The target is a YchJ-like middle NTF2-like domain-containing protein from Kiritimatiellota, possibly just one domain of it: MKFDKCPCGSGIDFEACCGGIVAGRREALTAEALMRSRYTAYILKKVDYLVETTHPDERSDDLAGSIRKWMRQVEWLKLHVVATEGGSDLDEFGQVEFIAEYIANSGPGRHHECSVFEKVDGKWCYVGEECE

The starting binder is an antibody Fv: VH: EVQLVESGGGLVQPGKSLKLSCEASGFKFSRSGMHWVRQAPGRGLESVAYISFNGSTKKYADAVKGRFTVSRDNAKNLLFLQMNILKSEDTAMYYCARGKTILSYWGQGTMVTVSS VL: DIQMTQSPSSLPASLGDRVTINCQASQDIGKRLNWYQQKPGKAPKLLIYYAQFLQDGVPSRFSGSGSGRDSSFTISSLESEDIGSYYCQQFLSYPFTFGPGTKLEIK

The predicted pose of the binder on its target:
Amino acid sequence: MKFDKCPCGSGIDFEACCGGIVAGRREALTAEALMRSRYTAYILKKVDYLVETTHPDERSDDLAGSIRKWMRQVEWLKLHVVATEGGSDLDEFGQVEFIAEYIANSGPGRHHECSVFEKVDGKWCYVGEECE
Amino acid sequence: EVQLVESGGGLVQPGKSLKLSCEASGFKFSRSGMHWVRQAPGRGLESVAYISFNGSTKKYADAVKGRFTVSRDNAKNLLFLQMNILKSEDTAMYYCARGKTILSYWGQGTMVTVSS
Amino acid sequence: DIQMTQSPSSLPASLGDRVTINCQASQDIGKRLNWYQQKPGKAPKLLIYYAQFLQDGVPSRFSGSGSGRDSSFTISSLESEDIGSYYCQQFLSYPFTFGPGTKLEIK
Repeated sequence: MKFDKCPCGSGIDFEACCGGIVAGRREALTAEALMRSRYTAYILKKVDYLVETTHPDERSDDLAGSIRKWMRQVEWLKLHVVATEGGSDLDEFGQVEFIAEYIANSGPGRHHECSVFEKVDGKWCYVGEECE
Repeated sequence: EVQLVESGGGLVQPGKSLKLSCEASGFKFSRSGMHWVRQAPGRGLESVAYISFNGSTKKYADAVKGRFTVSRDNAKNLLFLQMNILKSEDTAMYYCARGKTILSYWGQGTMVTVSS
Repeated sequence: DIQMTQSPSSLPASLGDRVTINCQASQDIGKRLNWYQQKPGKAPKLLIYYAQFLQDGVPSRFSGSGSGRDSSFTISSLESEDIGSYYCQQFLSYPFTFGPGTKLEIK
């Protein structure tokens, strides 16, 4: 896939936004930046990146398989970051609430999640959703 | 099914205290932020307090700051509002609501009347 | 605090009418706005979130649009069960302020 503007919807050029982060050239400095990079990684089919950015305690044996299943079931269309709490460069915890629009075999849908993030050894990691 | 049941309202004199409770069921309470929202008789809706899922963040409307305290007991699925130094302006139906930015489910409310 | 206004404050309408309620914020809130319905004697109910998304179980005749300072809520064909008050609420910053409400009546 090739992108001019980042598919996360930030309006920033792909490389300066999620592209460099997913490729490992830059770190996500905020929970929001990590969340956006993970959304983009789903689009780019970057399973290893999604595993590596999941909190170590949440890496079940079937995590990569679950991620691949999700990737096969939906085509992501648009991301809306609706709110954040904490998750700044200086914080240890953060939350990012978002709505992601998608299309699946059953038609259009949307995924609403309030995601929790923590720093592990100075790097933001995804922990899980607050509301299922 | 999601249920939120408020209790603890009643008639109270100005300057006194009251503690409201909200009992939650049908969802993972410990994973959800919660709000208190009030409505004076014949009036519109007014945010009162917010508490994050683990209680680490609490927010208050200016009108109640310093007088009201929101808290939660995740083991018992209970949300609380401690209301101190009550004023006649605090007379309202008090609702608890589930959510962070999107108040997706609301209780039926409990009425608080502050009158001499 | 972000001030919210709504127009009209009262809206008599006939069954089958297209009804539109407007909401204005005192500053740019993007799409950080929800719409609630409150039937007489009942708790509020979420209808629309993030300016445009229909809450699960809400009939498709309800819709929302807008961004920035101006948002609108529409009922495409009014039904008798739609009587009640409608509130917008911004969620850009706490306190999450509500509009003063619009009372919808069947004439």

The site lies mainly across the target's β-strands and C-terminal loop. The heavy chain faces an acidic stretch that includes Glu85, Glu97 and Glu130, while the light chain covers His80, Val82, Ile99 and Arg110. Numbering is sequential along each chain, and residues without a chain label belong to the target. All structures, and all verdicts on whether binding rises, falls or holds, come from computation rather than experiment. Each design is compared with its parent, the best design so far.

The first substitution is light-chain L54I, in CDR-L2, where the leucine's backbone hydrogen-bonds to Arg110. It is predicted to be tolerated, with no gain, so the parent stays. Isoleucine keeps the bond, as expected for a contact made by the main chain.

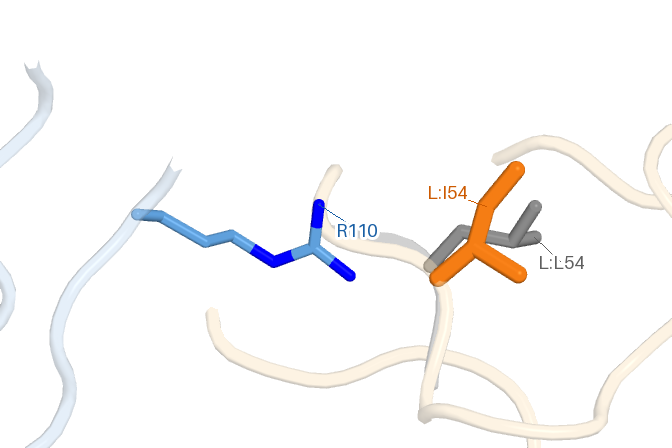
Light-chain L54I beside target Arg110, with the old side chain gray, the new one orange and target residues blue. The close-ups each come from a single predicted structure, whose polar contacts are dashed; the discussion ignores those that don't recur across predictions.

Light-chain Y49R replaces a framework tyrosine that rests against Ile99 and hydrogen-bonds to Arg110. This design is a far poorer predicted binder, and no reliable docked structure emerges. Arginine probably fails to match the ring's packing while bringing positive charge close to Arg110.

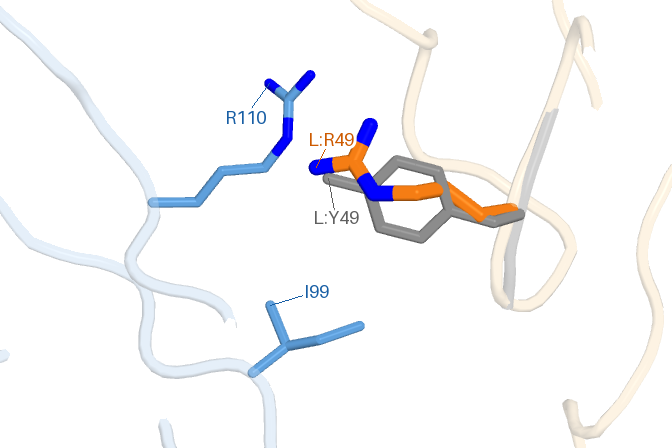
Light-chain Y49R, laid onto the parent's pose, with target Ile99 and Arg110.

Light-chain L54Y puts an aromatic ring on the residue whose backbone binds Arg110. Predicted binding is about unchanged, and the parent is kept. The tyrosine only grazes Arg110, and light-chain Arg32 loses its hydrogen bond to the Val81 backbone, which suggests that neither bond is essential.

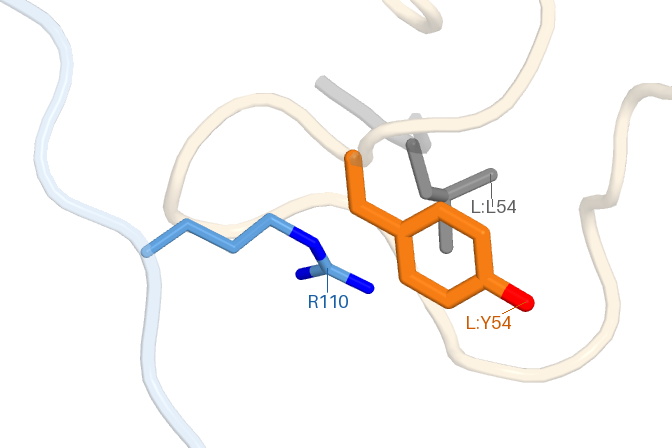
Light-chain L54Y beside target Arg110.

In CDR-L3, light-chain F91A removes a ring that packs against Val82. The design outperforms its parent in silico and replaces it. Alanine makes no lasting target contact, but elsewhere heavy-chain Arg31 gains a salt bridge to Glu58, the heavy-chain Thr101 backbone bonds to Glu97, and light-chain Tyr49 reaches His112. Removing the bulk may let the whole Fv settle more favorably.

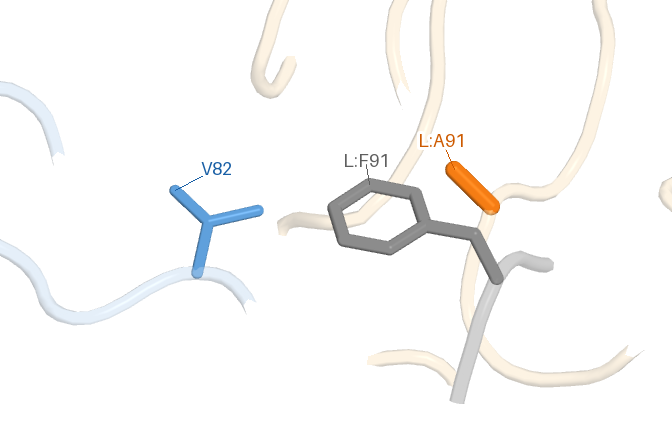
Light-chain F91A beside target Val82.

Heavy-chain I102P alters a CDR-H3 isoleucine that leans on His112. It is predicted to be severely damaging, leaving the binding mode uncertain. Proline restricts the backbone and lacks an amide hydrogen, so it may distort the loop that also presents heavy-chain Thr101.

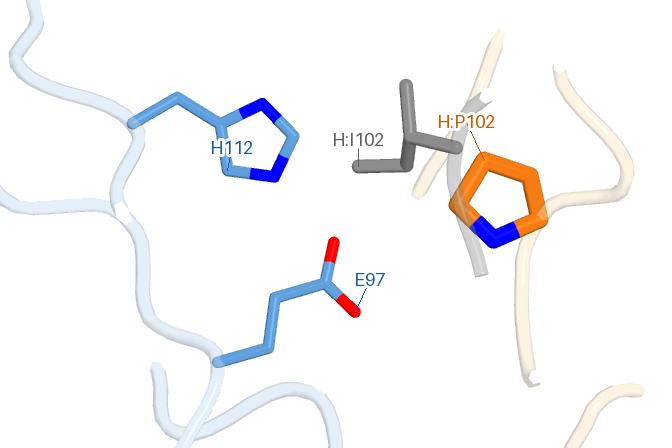
Heavy-chain I102P with target Glu97 and His112.

Next door, heavy-chain T101R replaces the threonine that hydrogen-bonds to Glu97 through both backbone and hydroxyl. The design underperforms badly in silico and cannot be docked with confidence. Although arginine complements glutamate in charge, it is probably too long for a position suited to a short polar group.

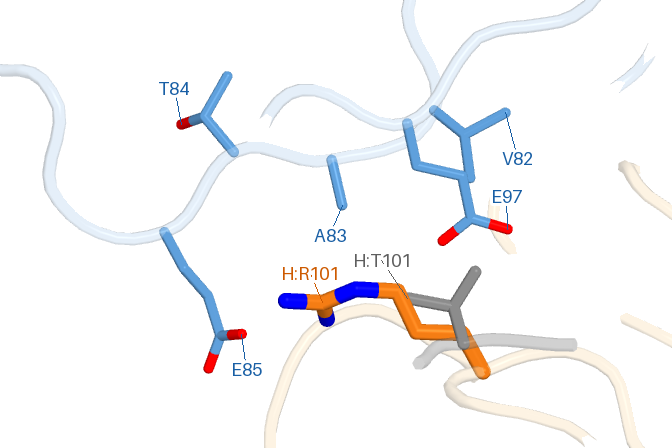
Heavy-chain T101R with target Val82, Ala83, Thr84, Glu85 and Glu97.

The next design combines heavy-chain Y50N, R98K and I102L with light-chain L54P. In the parent, heavy-chain Tyr50 hydrogen-bonds to Glu85, heavy-chain Arg98 brushes Cys131 and Glu132, heavy-chain Ile102 meets His112, and the light-chain Leu54 backbone binds Arg110. Together the substitutions are predicted to impair binding greatly. No dependable structure results, and the cause cannot be assigned, though the shorter asparagine may not reach Glu85.

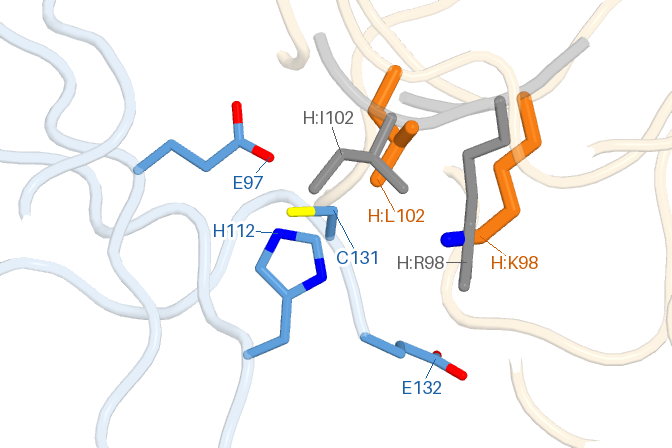
Heavy-chain R98K and I102L with target Glu97, His112, Cys131 and Glu132.

Heavy-chain S32V, Y50G, S52P and T101Q also arrive together. The original residues, respectively, pack against Glu130, hydrogen-bond to Glu85, skim Glu85 and hydrogen-bond to Glu97. The result is a much poorer predicted binder whose placement is unresolved. Disturbing the partners of both Glu85 and Glu97 is a plausible cause, but so are the new glycine and proline reshaping CDR-H2.

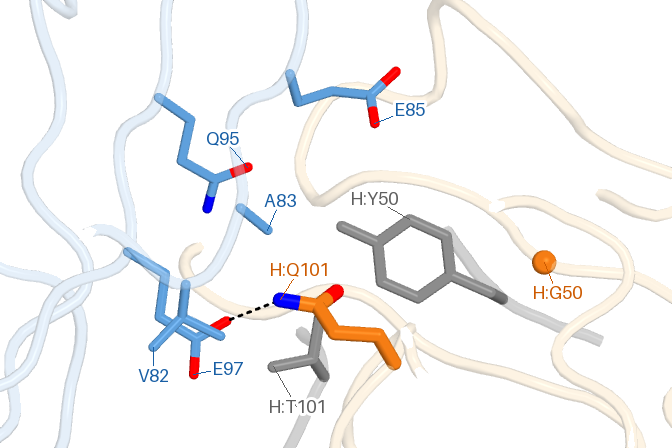
Heavy-chain T101Q and Y50G with target Val82, Ala83, Glu85, Gln95 and Glu97.

Another design joins heavy-chain N54F and Y105N to light-chain L54F and D56P. The heavy-chain residues lightly touch Phe93 and Glu132, respectively, while the light-chain pair engage Arg110 through a backbone hydrogen bond and a salt bridge. It underperforms by a wide margin in silico, without a trustworthy pose. Since light-chain position 54 accepts tyrosine, the lost salt bridge is a likelier suspect than L54F, though nothing here isolates it.

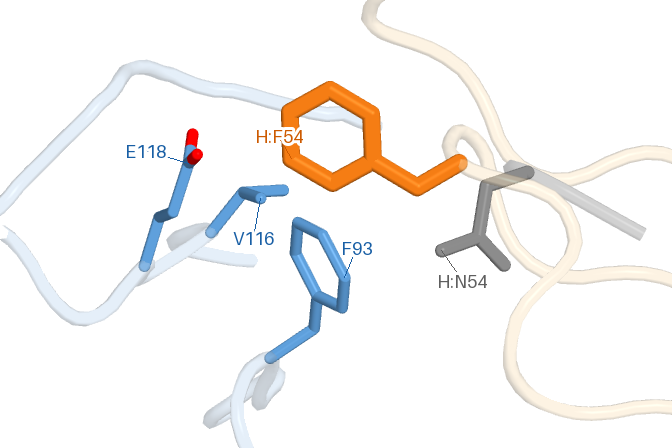
Heavy-chain N54F with target Phe93, Val116 and Glu118.

Heavy-chain S32L enlarges a CDR-H1 serine that sits against Glu130. The substitution is predicted to be neutral and is not carried forward. Leucine adds contact with Cys114, and heavy-chain Phe27 and Lys28 now meet Glu130. However, heavy-chain Arg31 stops packing on Glu130 and heavy-chain Thr57 on Glu85, so gains and losses may cancel.

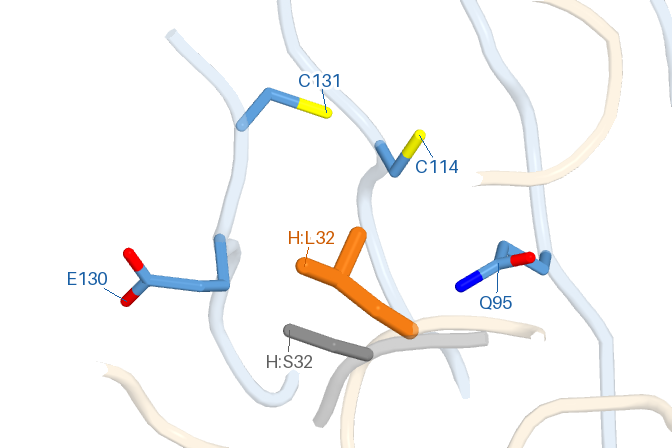
Heavy-chain S32L with target Gln95, Cys114, Glu130 and Cys131.

Light-chain D56K reverses the charge of the aspartate that forms a salt bridge with Arg110. It is predicted to impair binding severely, and the complex can no longer be modelled reliably. The likely reason is that attraction to Arg110 becomes repulsion.

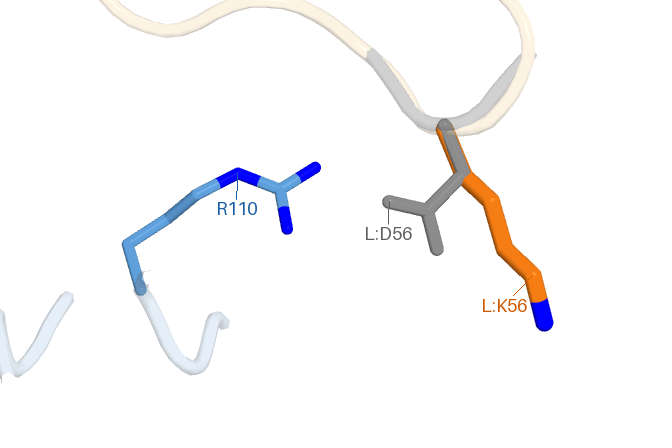
Light-chain D56K, laid onto the parent's pose, beside target Arg110.

Heavy-chain R31Q neutralizes an arginine that pairs with Glu58 and lies along Glu129 and Glu130. This design is a poorer predicted binder. Glutamine packs against Val116 and Glu130, and its backbone bonds to Gln95, but these contacts apparently cannot replace a positive charge among so many glutamates.

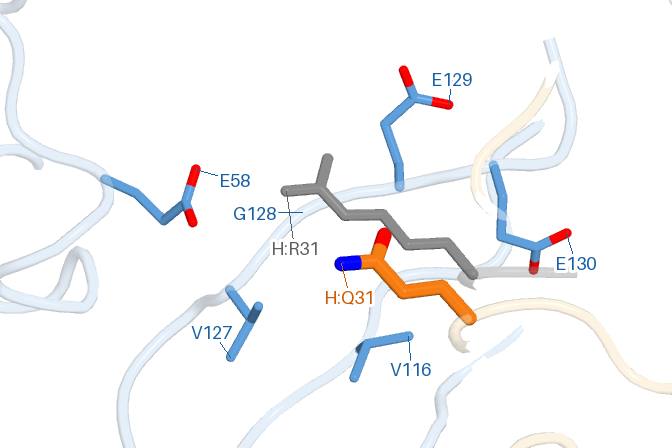
Heavy-chain R31Q with target Glu58, Val116, Val127, Gly128, Glu129 and Glu130.

Heavy-chain S32R, F53L and T57V are next combined with light-chain Q55E. The serine touches Glu130, the phenylalanine covers Gln95 and Val116, the threonine hydrogen-bonds to Glu85, and the glutamine just reaches Arg110. The set is predicted to be highly damaging and yields no convincing pose. Losing the aromatic ring or the threonine hydroxyl could outweigh the seemingly complementary new charges, but the effects cannot be separated.

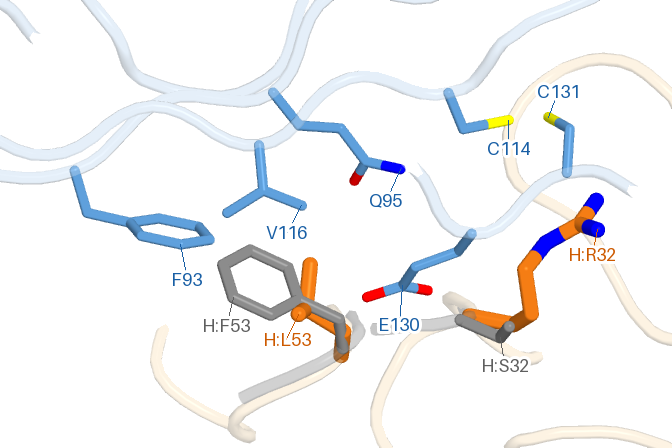
Heavy-chain F53L and S32R with target Phe93, Gln95, Cys114, Val116, Glu130 and Cys131.

In CDR-H3, heavy-chain K100L replaces a lysine that forms a salt bridge with Glu85 and packs against Cys114. It is predicted to improve binding greatly and gives the new parent. Leucine nestles against Ala83, Glu85, Glu97 and Cys114, while heavy-chain Phe53 gains contact with Phe93. Burying a charge costs hydration, and glutamates have nonpolar stems, so a snug hydrophobic fit may be worth more here than the ion pair.

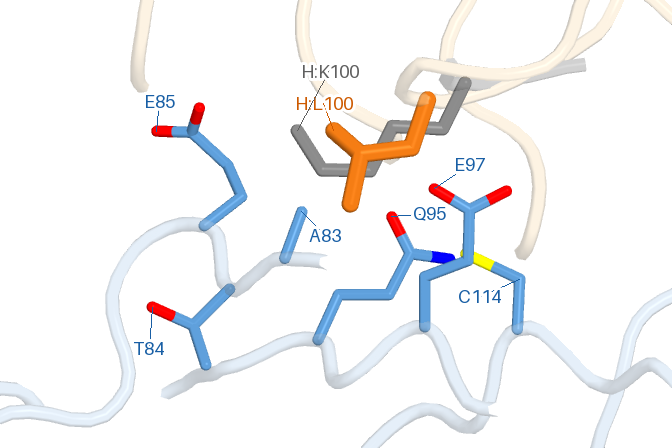
Heavy-chain K100L with target Ala83, Thr84, Glu85, Gln95, Glu97 and Cys114.

Heavy-chain S32A and G33A then come with light-chain R32H and L92K. The serine rests on Glu130, the glycine grazes Gln95 and Glu130, the arginine hydrogen-bonds to the target's backbone at Val82, and the leucine has no persistent target contact. The combination is predicted to be advantageous, and all four are carried forward. The alanines keep their predecessors' contacts, histidine packs against Val82 in place of the hydrogen bonding, and lysine remains unengaged. Heavy-chain Phe53 loses contact with Phe93. These contacts do not explain the gain, and no single substitution can take the credit.

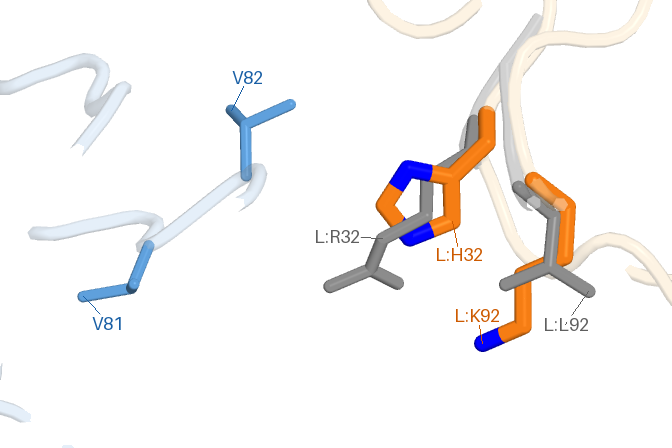
Light-chain R32H and L92K with target Val81 and Val82.

Heavy-chain F53K exchanges the CDR-H2 ring lying over Gly94, Gln95 and Val116 for a flexible, charged side chain. The design is a far poorer predicted binder. Lysine still touches Gln95 and Val116, and heavy-chain Leu100 picks up Thr84 and Cys114, but heavy-chain Lys28, Arg31 and Arg98 lose packing against Glu129 or Glu130. The ring probably suits this uncharged patch better and helps position the heavy chain.

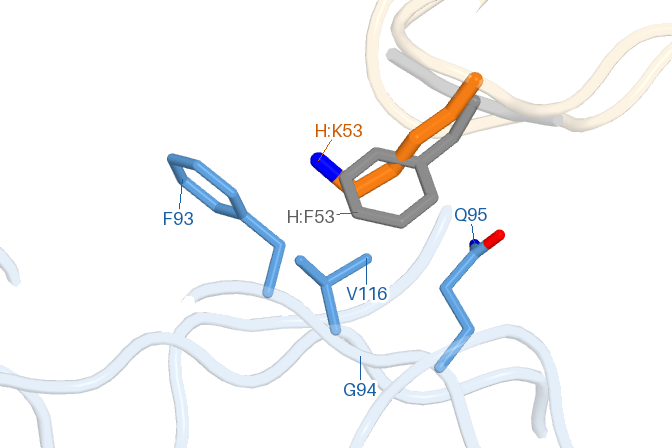
Heavy-chain F53K with target Phe93, Gly94, Gln95 and Val116.

Light-chain Y50L replaces a CDR-L2 tyrosine that covers His80, Val82 and Ile99. It performs on a par with the parent in silico and is not adopted. Leucine covers the same residues, and the heavy-chain Phe27 backbone gains a hydrogen bond to Glu132. Nonpolar bulk seems sufficient at this light-chain position.

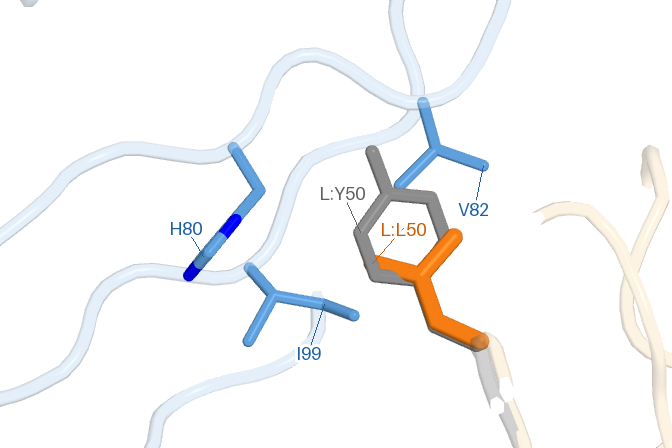
Light-chain Y50L with target His80, Val82 and Ile99.

The best design overall carries heavy-chain S32A, G33A and K100L with light-chain R32H, F91A and L92K. It is a far better predicted binder than the starting Fv, and its interface is modelled with confidence: VH: EVQLVESGGGLVQPGKSLKLSCEASGFKFSRAAMHWVRQAPGRGLESVAYISFNGSTKKYADAVKGRFTVSRDNAKNLLFLQMNILKSEDTAMYYCARGLTILSYWGQGTMVTVSS VL: DIQMTQSPSSLPASLGDRVTINCQASQDIGKHLNWYQQKPGKAPKLLIYYAQFLQDGVPSRFSGSGSGRDSSFTISSLESEDIGSYYCQQAKSYPFTFGPGTKLEIK

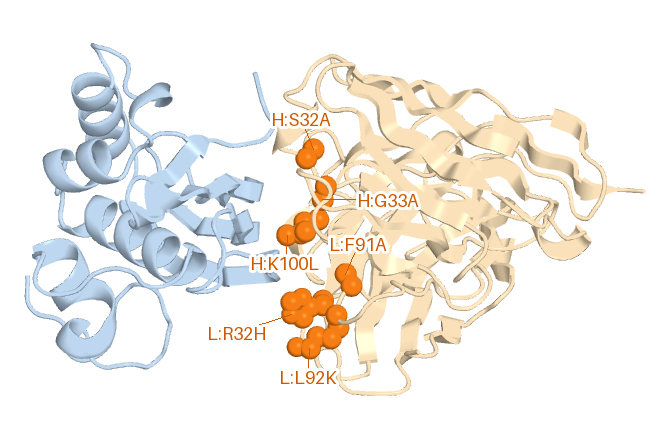
The final complex, with the target pale blue, the binder pale orange and side chains that differ from the start as orange spheres.

At the center of this site, the predictions favor leucine over lysine at heavy-chain 100, against Ala83 and Glu97, followed by a short hydrogen-bonding threonine at 101 and isoleucine at 102 against His112. They favor an aromatic ring at heavy-chain 53, over Gln95 and Val116, and complementary charges at the edges: heavy-chain Arg31 for Glu58 and light-chain Asp56 for Arg110. Heavy-chain Tyr50 and Thr57 hydrogen-bond to Glu85, and heavy-chain Arg98 pairs with Glu130, although none of these is tested alone.

On the light chain, the predictions favor tyrosine at 49, a small residue at 91, and tyrosine or leucine at 50 over the His80, Val82 and Ile99 patch, while position 54 accepts several side chains. They disfavor proline at heavy-chain 102 and positive charge near Arg110. Acidic as this target is, they also disfavor lysine at heavy-chain 53 or 100 and arginine at 101, where fit appears to matter more than opposite charge.